Client: The target is a VOC family protein from Eubacteriales: MANERIQGCGFHHLALRVRDFDRSFAFYTQTLGFKLRTSWGEGDKHVALLDIGDGGCIELFAGGAETQPEGLFWHVAFKAADVDAAFAAARAAGAEEHIAPKDVLLGDGDVKIPARIAFVRGFDGELLEFFCEKE

The starting minibinder is: VSSSSVSSYTPAERRALRRMENSLAAARRAGPGTPEADRADDAYDKYWLQYLALRERNRERLERSGGRVSSGSSLRELLEASARFFNQR

The two are predicted to dock like this:
């Protein structure tokens, strides 16, 4: 159902800064399969806009600090038809396990959303969730 | 400033990068499921692999000449691990 207050509203992108741009670029494009839509800048000013497969994007910035505190935006969740396969691919590429694949049931009222979830941390500590609603 | 994460692009790297961008744009204009989109997707994959290979080579050359040493898995190691995983499934 379209948003009637903000015409055309949807997720466009989430941005992050990474300390090793080439390594993170390869992770997001090879392991996760995102595609480069456009880019700009060079060196620590380089930015790549990566399409996750449905037009939503990750905006990857170079020049990240060696350590970064967790931000108010705690994690990002990507839809994945096969959460276990996505988790295994990320683990094989060196992402840190945070939560192994498991079934959860969202909601404590009459509306329940059964789902399978998993979490890894990317190379800068970013929490990445793979999420599949069942049924 | 101690944390530059990407070297300047060579002309070959920049060309591969722009060809990737142009190929995806062409696929989007053609629309999914068309022969034109399929050809553009194939071109994207070709230029993407070229780009990664060029970046890996440049990164290794810089490391041999005393450049920045990565504290994590090398780019080559990441690319090889991902390829093995998907080829064995």
């Amino acid at each position: 159902m379209a948003n009637e207050r903000i015409q055309g509203c949807g997720f466009h992108h989430l941005a992050l800064r990474v300390r090793d741009f080439d390594r993170s670029f390869a992770f997001y494009t090879q392991t996760l399969g995102f595609k480069l839509r456009t880019s700009w800048g060079e060196g620590d000013k380089h930015v790549a806009l990566l399409d996750i497969g449905d037009g939503g994007c990750i905006e990857l910035f170079a020049g990240g600090a060696e350590t970064q505190p967790e931000g108010l935006f705690w994690h990002v969740a990507f839809k994945a038809a096969d959460v276990d396969a996505a988790f295994a691919a990320a683990r094989a590429a060196g992402a840190e396990e945070h939560i192994a694949p498991k079934d959860v049931l969202l909601g404590d009222g009459d509306v329940k959303i059964p789902a399978r979830i998993a979490f890894v941390r990317g190379f800068d500590g970013e929490l990445l969730e793979f999420f599949c609603e069942k049924e | 400033v101690s944390s530059s994460s990407v070297s300047s692009y060579t002309p070959a790297e920049r060309r591969a990068l722009r060809r990737m961008e142009n190929s995806l744009a062409a696929a989007r204009r053609a629309g999914p499921g068309t022969p034109e989109a399929d050809r553009a997707d194939d071109a994207y994959d070709k230029y993407w692999l070229q780009y990664l290979a060029l970046r890996e080579r440049n990164r290794e050359r810089l490391e041999r000449s005393g450049g920045r040493v990565s504290s994590g898995s090398s780019l080559r190691e990441l690319l090889e691990a991902s390829a093995r995983f998907f080829n064995q499934r």

Consultant: All structures and outcomes here are computed predictions, untested by experiment.

Client: What does the binder mutation L75H do?

Consultant: L75, in helix 3, rests against the target's D22. Predicted affinity decreases. Histidine touches the target's A26 instead, and may be too polar for this spot.

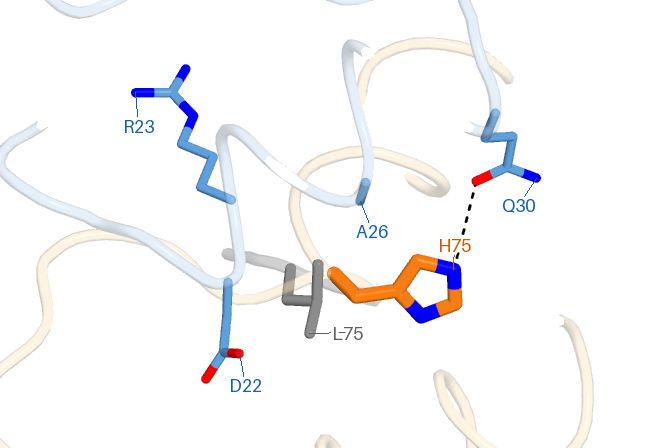
L75H near target D22, R23, A26 and Q30, with the old side chain gray, the new one orange and target residues blue. These views use one predicted model apiece and draw its polar contacts as dashes; the text goes by what most predictions agree on, which may be fewer bonds.

Client: What about W48N with L75F?

Consultant: W48, in helix 2, hydrogen-bonds to target T29 and touches Q30, while L75 meets target D22. The ranking is essentially unchanged, so neither is kept. N48 hydrogen-bonds to target Q30, and F75 spans target D22, R23 and A26. Their effects could be small or could cancel.

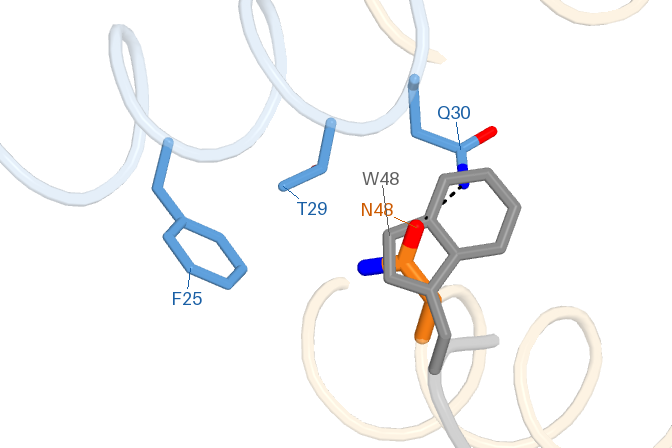
W48N beside target F25, T29 and Q30.

Client: And V6T with E77Y?

Consultant: V6, in the opening loop, touches target G43; E77, in helix 3, has no lasting partner. This variant ranks lower. T6 still meets G43 and Y77 reaches target A92 and A93, but binder L78 loses target F27 and F123, and binder S82 loses its hydrogen bond to target T31. Those losses may outweigh the gain.

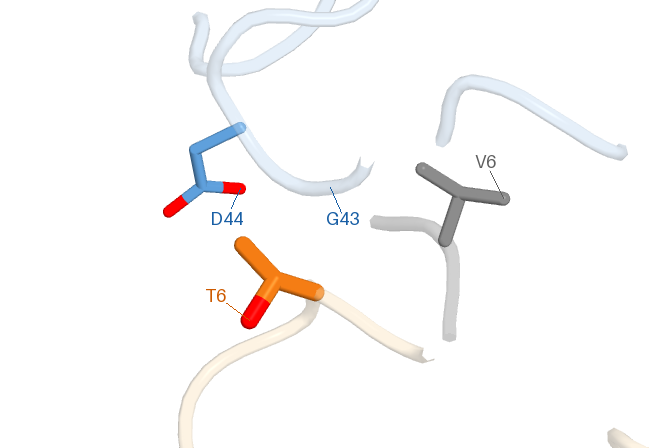
V6T near target G43 and D44, with the old binder laid onto the new pose.

Client: Suppose W48N and E77Y come together?

Consultant: They replace the tryptophan against target T29 and Q30 and the unpartnered glutamate. Predicted affinity increases, making this the parent sequence for subsequent variants. N48 only grazes the target, and Y77 has no persistent contact. Elsewhere, binder D45 gains a salt bridge to target K35, while binder Y9 and M20 reach target E42 and F25, respectively. Removing bulk may let helix 2 settle, but neither mutation can be credited alone.

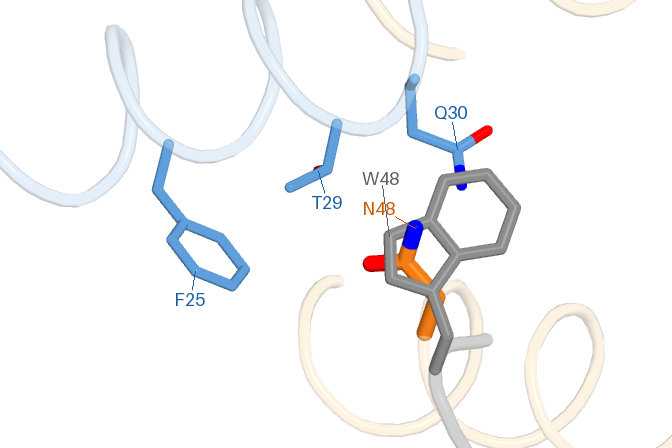
W48N with target F25, T29 and Q30.

Client: How do N48L and L75E fare?

Consultant: N48 skims target F25, T29 and Q30, and L75 now touches target D22 and R23. Predicted binding is weaker. L48 meets target T29, E75 disengages, and the binder shifts, losing D45's salt bridge. Repulsion between glutamate and the target's D22 is one plausible cause.

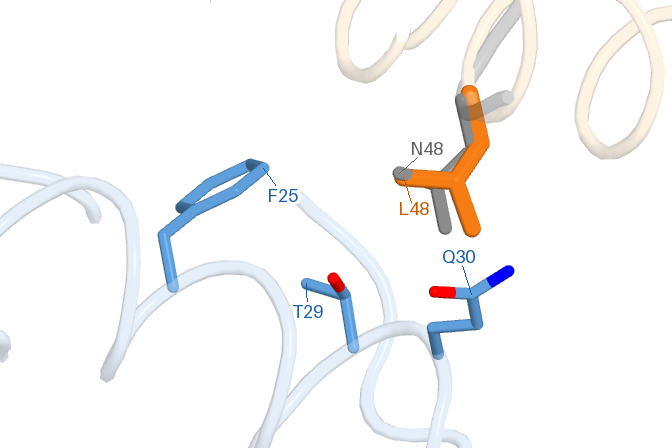
N48L beside target F25, T29 and Q30.

Client: What happens with L78V?

Consultant: L78, in helix 3, sits on a hydrophobic patch formed by target A26, F27 and F123. The mutation is expected to help and joins the parent sequence. Valine keeps those partners, and binder Y77 reaches target A93, although binder L75, L79 and A81 lose contacts. The shorter side chain may seat the helix more comfortably.

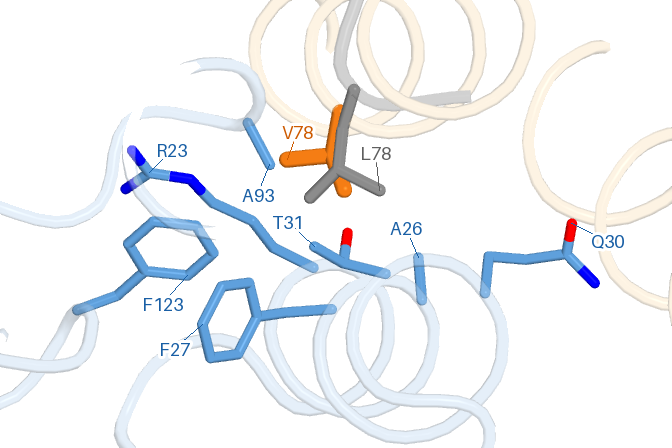
L78V among target A26, F27, F123 and their neighbors.

Client: And Y44L with R55H?

Consultant: Both lie in helix 2. Y44 lies against target K35 and L36, hydrogen-bonding to the latter's backbone, and R55 forms a salt bridge with target D22. Predicted affinity decreases sharply. The binder cannot be placed reliably, so its new contacts are unknown. Leucine lacks the hydroxyl and histidine is mostly uncharged; either loss could matter.

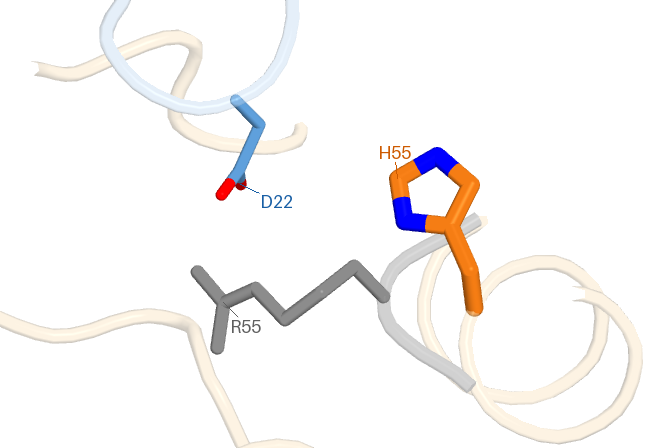
R55H near target D22, with the variant laid onto the parent's pose.

Client: What of S7P with L24V?

Consultant: S7, in the loop, brushes target E42 and G43; L24, in helix 1, contacts target K35 and R37. Predicted binding is similar, and the parent sequence stays. P7 grazes target D22, V24 trades target R37 for L36, and binder Y44 adds a hydrogen bond to the backbone of target F34, apparently for no net gain.

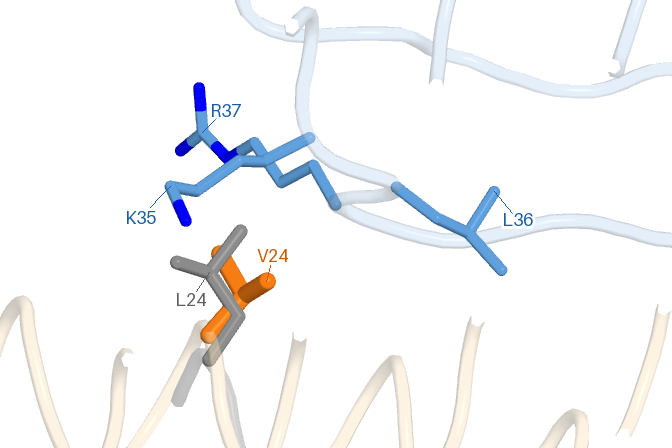
L24V beside target K35, L36 and R37.

Client: And if L24V is paired with V6T?

Consultant: V6 now lightly touches target D22, while L24 meets target K35 and R37. The ranking holds level, so neither is adopted. T6 skims target G43, and the rearrangement around V24 recurs. Position 6 seems too loosely engaged to matter here.

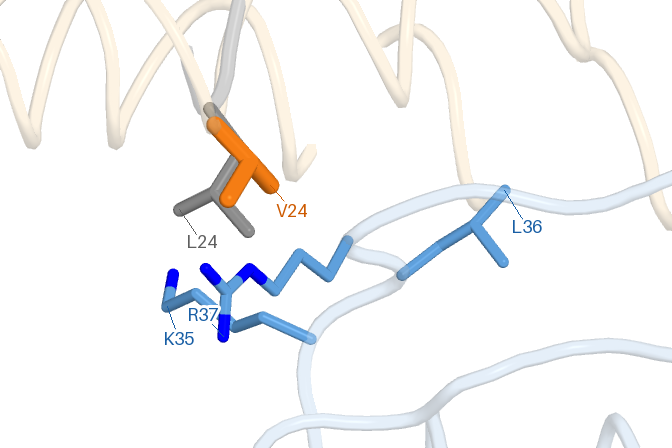
L24V with target K35, L36 and R37.

Client: How about Y9F with F85Y?

Consultant: Y9, in the loop, touches target E42 and hydrogen-bonds to H46. F85, in helix 3, covers target A88, A89 and A92. Predicted affinity hardly moves, leaving the parent sequence in place. Both rings keep their partners, and F9 loses the H46 bond but bonds to E42 through its own backbone. The rings may matter more than the hydroxyls.

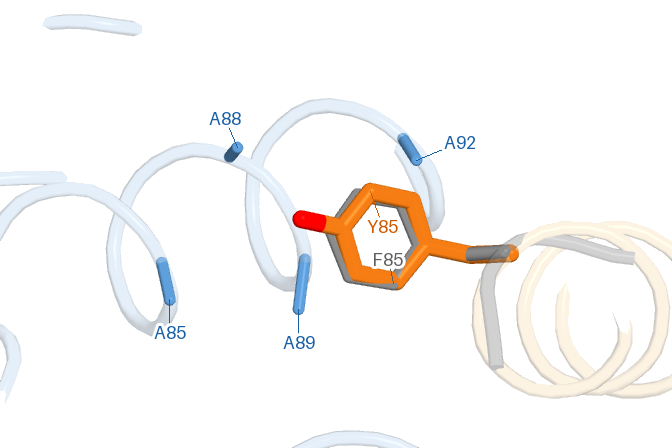
F85Y near target A85, A88, A89 and A92.

Client: What does R55L do?

Consultant: R55 lies against the target's D22 and pairs with its charge. The mutation is expected to hurt. Leucine still touches D22 but cannot form the salt bridge, which suggests the charge matters. Binder F85 also loses target A92.

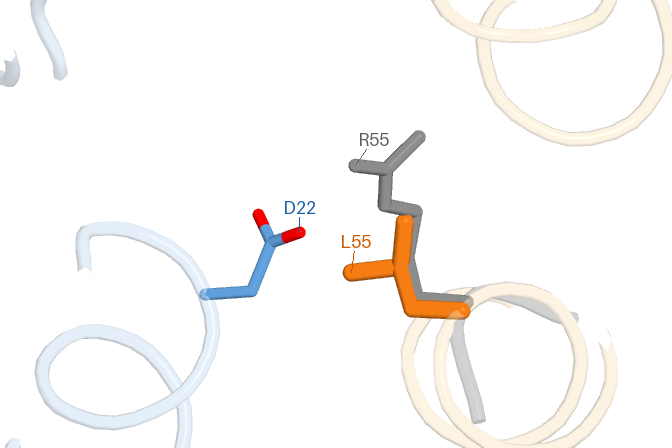
R55L beside target D22.

Client: And L24V by itself?

Consultant: L24 contacts target K35 and R37. This variant ranks about the same and is not kept. Valine meets target K35 and L36, and binder Y44 again bonds to target F34, seemingly an even exchange.

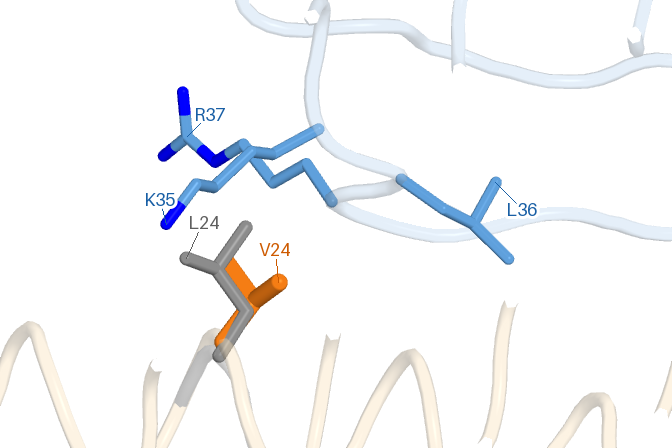
L24V near target K35, L36 and R37.

Client: What about Y9W with M20F?

Consultant: Y9 sits against target E42 and H46, and M20, in helix 1, against target L36. Predicted binding is far weaker. No trustworthy arrangement emerges, so contacts cannot explain it. Either larger side chain might crowd the interface.

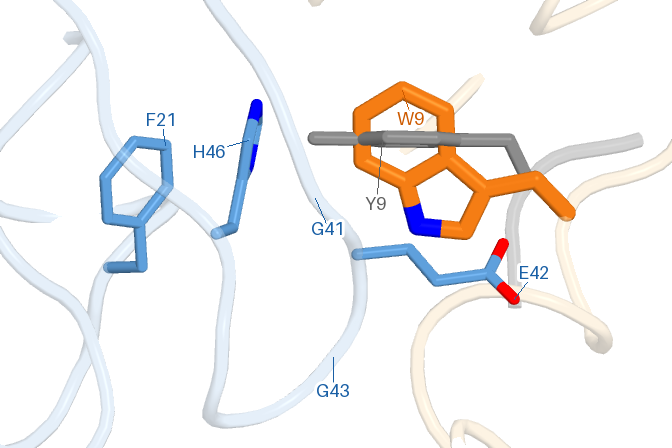
Y9W near target F21, E42, G43 and H46, with the variant laid onto the parent's pose.

Client: How do S7N and N48S compare?

Consultant: Both original residues make only glancing contact, S7 with target E42 and G43, and N48 with target F25, T29 and Q30. Predicted affinity is steady, so neither carries forward. N7 makes a backbone-to-backbone hydrogen bond with target G43. S48 bonds to target Q30, which binder L49 stops touching. Such bonds may gain little over bonds to water.

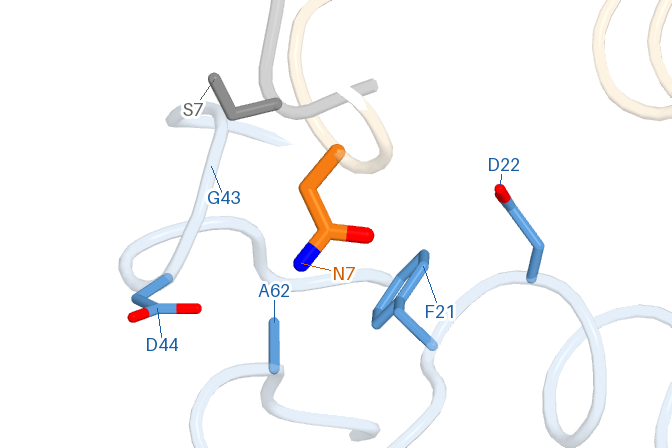
S7N near target F21, D22, G43 and D44.

Client: And V6T alone?

Consultant: V6 just grazes target D22. The variant ranks level with the parent sequence, which stays. Threonine finds no lasting partner, consistent with a peripheral position.

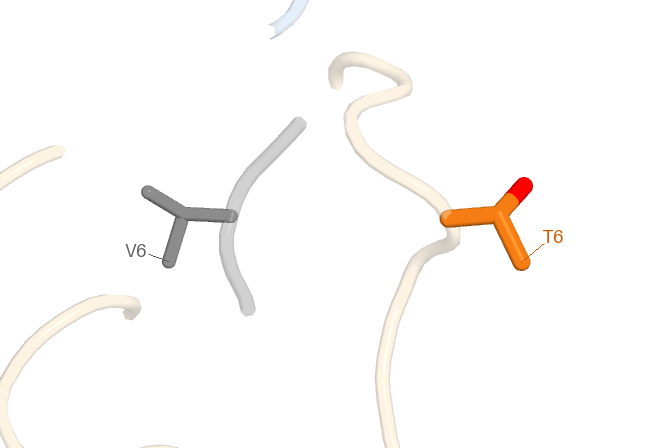
V6T, with the old binder laid onto the new pose and no target residue close enough to draw.

Client: What happens with E21L and R89I?

Consultant: E21, in helix 1, touches target L36 and T38 and hydrogen-bonds to the backbone and side chain of target S39. The terminal R89 brushes target A85. Predicted affinity decreases. L21 keeps the packing without the hydrogen bonds, binder R18 also loses target S39, and I89 is disengaged. The broken polar network is the likelier cause, though the mutations are not separated.

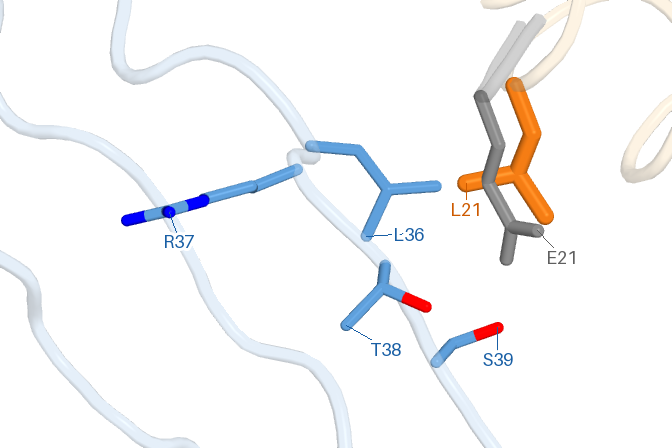
E21L beside target L36, R37, T38 and S39.

Client: And L24F with F85H?

Consultant: L24 meets target K35 and R37; F85 covers target A88, A89 and A92. Predicted binding is comparable, and neither is retained. F24 additionally reaches target D51, whose salt bridge to binder R28 disappears, and H85 gives up A92. Both positions appear tolerant.

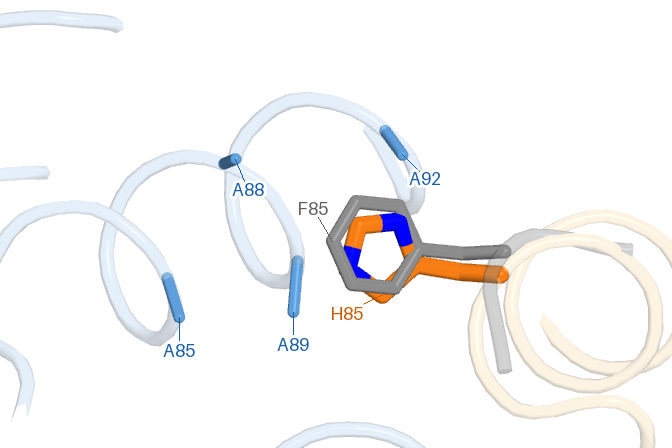
F85H near target A85, A88, A89 and A92.

Client: What about L24V with E56V?

Consultant: L24 touches target K35 and R37, while E56, in helix 2, has no regular partner. This variant ranks higher and becomes the parent sequence. V24 rests on target L36, binder Y44 bonds to the backbone of target F34, and binder L79 regains target Q30. Since L24V alone is neutral, E56V appears to make the difference, at least alongside it. V56 does not engage the target, so its contacts do not explain why.

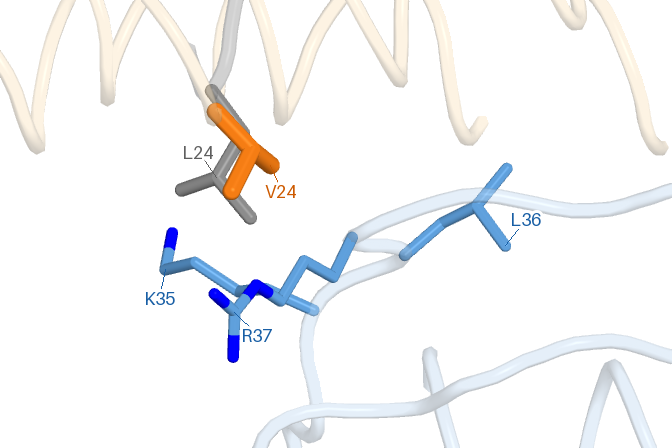
L24V alongside target K35, L36 and R37.

Client: Which design is best overall?

Consultant: The one carrying L24V, W48N, E56V, E77Y and L78V ranks far higher than the start, with a confidently predicted interface: VSSSSVSSYTPAERRALRRMENSVAAARRAGPGTPEADRADDAYDKYNLQYLALRVRNRERLERSGGRVSSGSSLRYVLEASARFFNQR

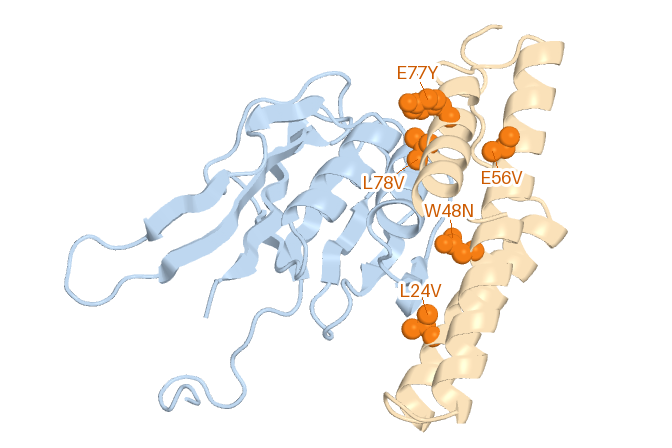
The whole final complex, with the target pale blue, the binder pale orange and side chains that differ from the start as orange spheres.

Client: So what does this target want from a binder?

Consultant: Along the target's K35 to S39 strand, the predictions favor packing combined with polar anchors. Binder E21 hydrogen-bonds to target S39, binder Y44 to the target's backbone, and binder D41 and D45 pair with target K35. Opposite the target's D22, they favor a positive charge at binder position 55.

On binder helix 3, they favor a nonpolar residue at 75, a compact valine at 78 against target A26, F27 and F123, and a ring at 85 over the target's alanines, though only rings are compared there. Small polar residues suit binder position 48, while 7 and 24 tolerate change. Y77 and V56 belong to favorable pairs, with uncertain individual roles.

The predictions argue against histidine or glutamate at binder position 75, removing the charge at 55, stripping the polar groups from 21 or 44, and enlarging 9 and 20 together. Of these warnings, only L75H and R55L rest on single mutations.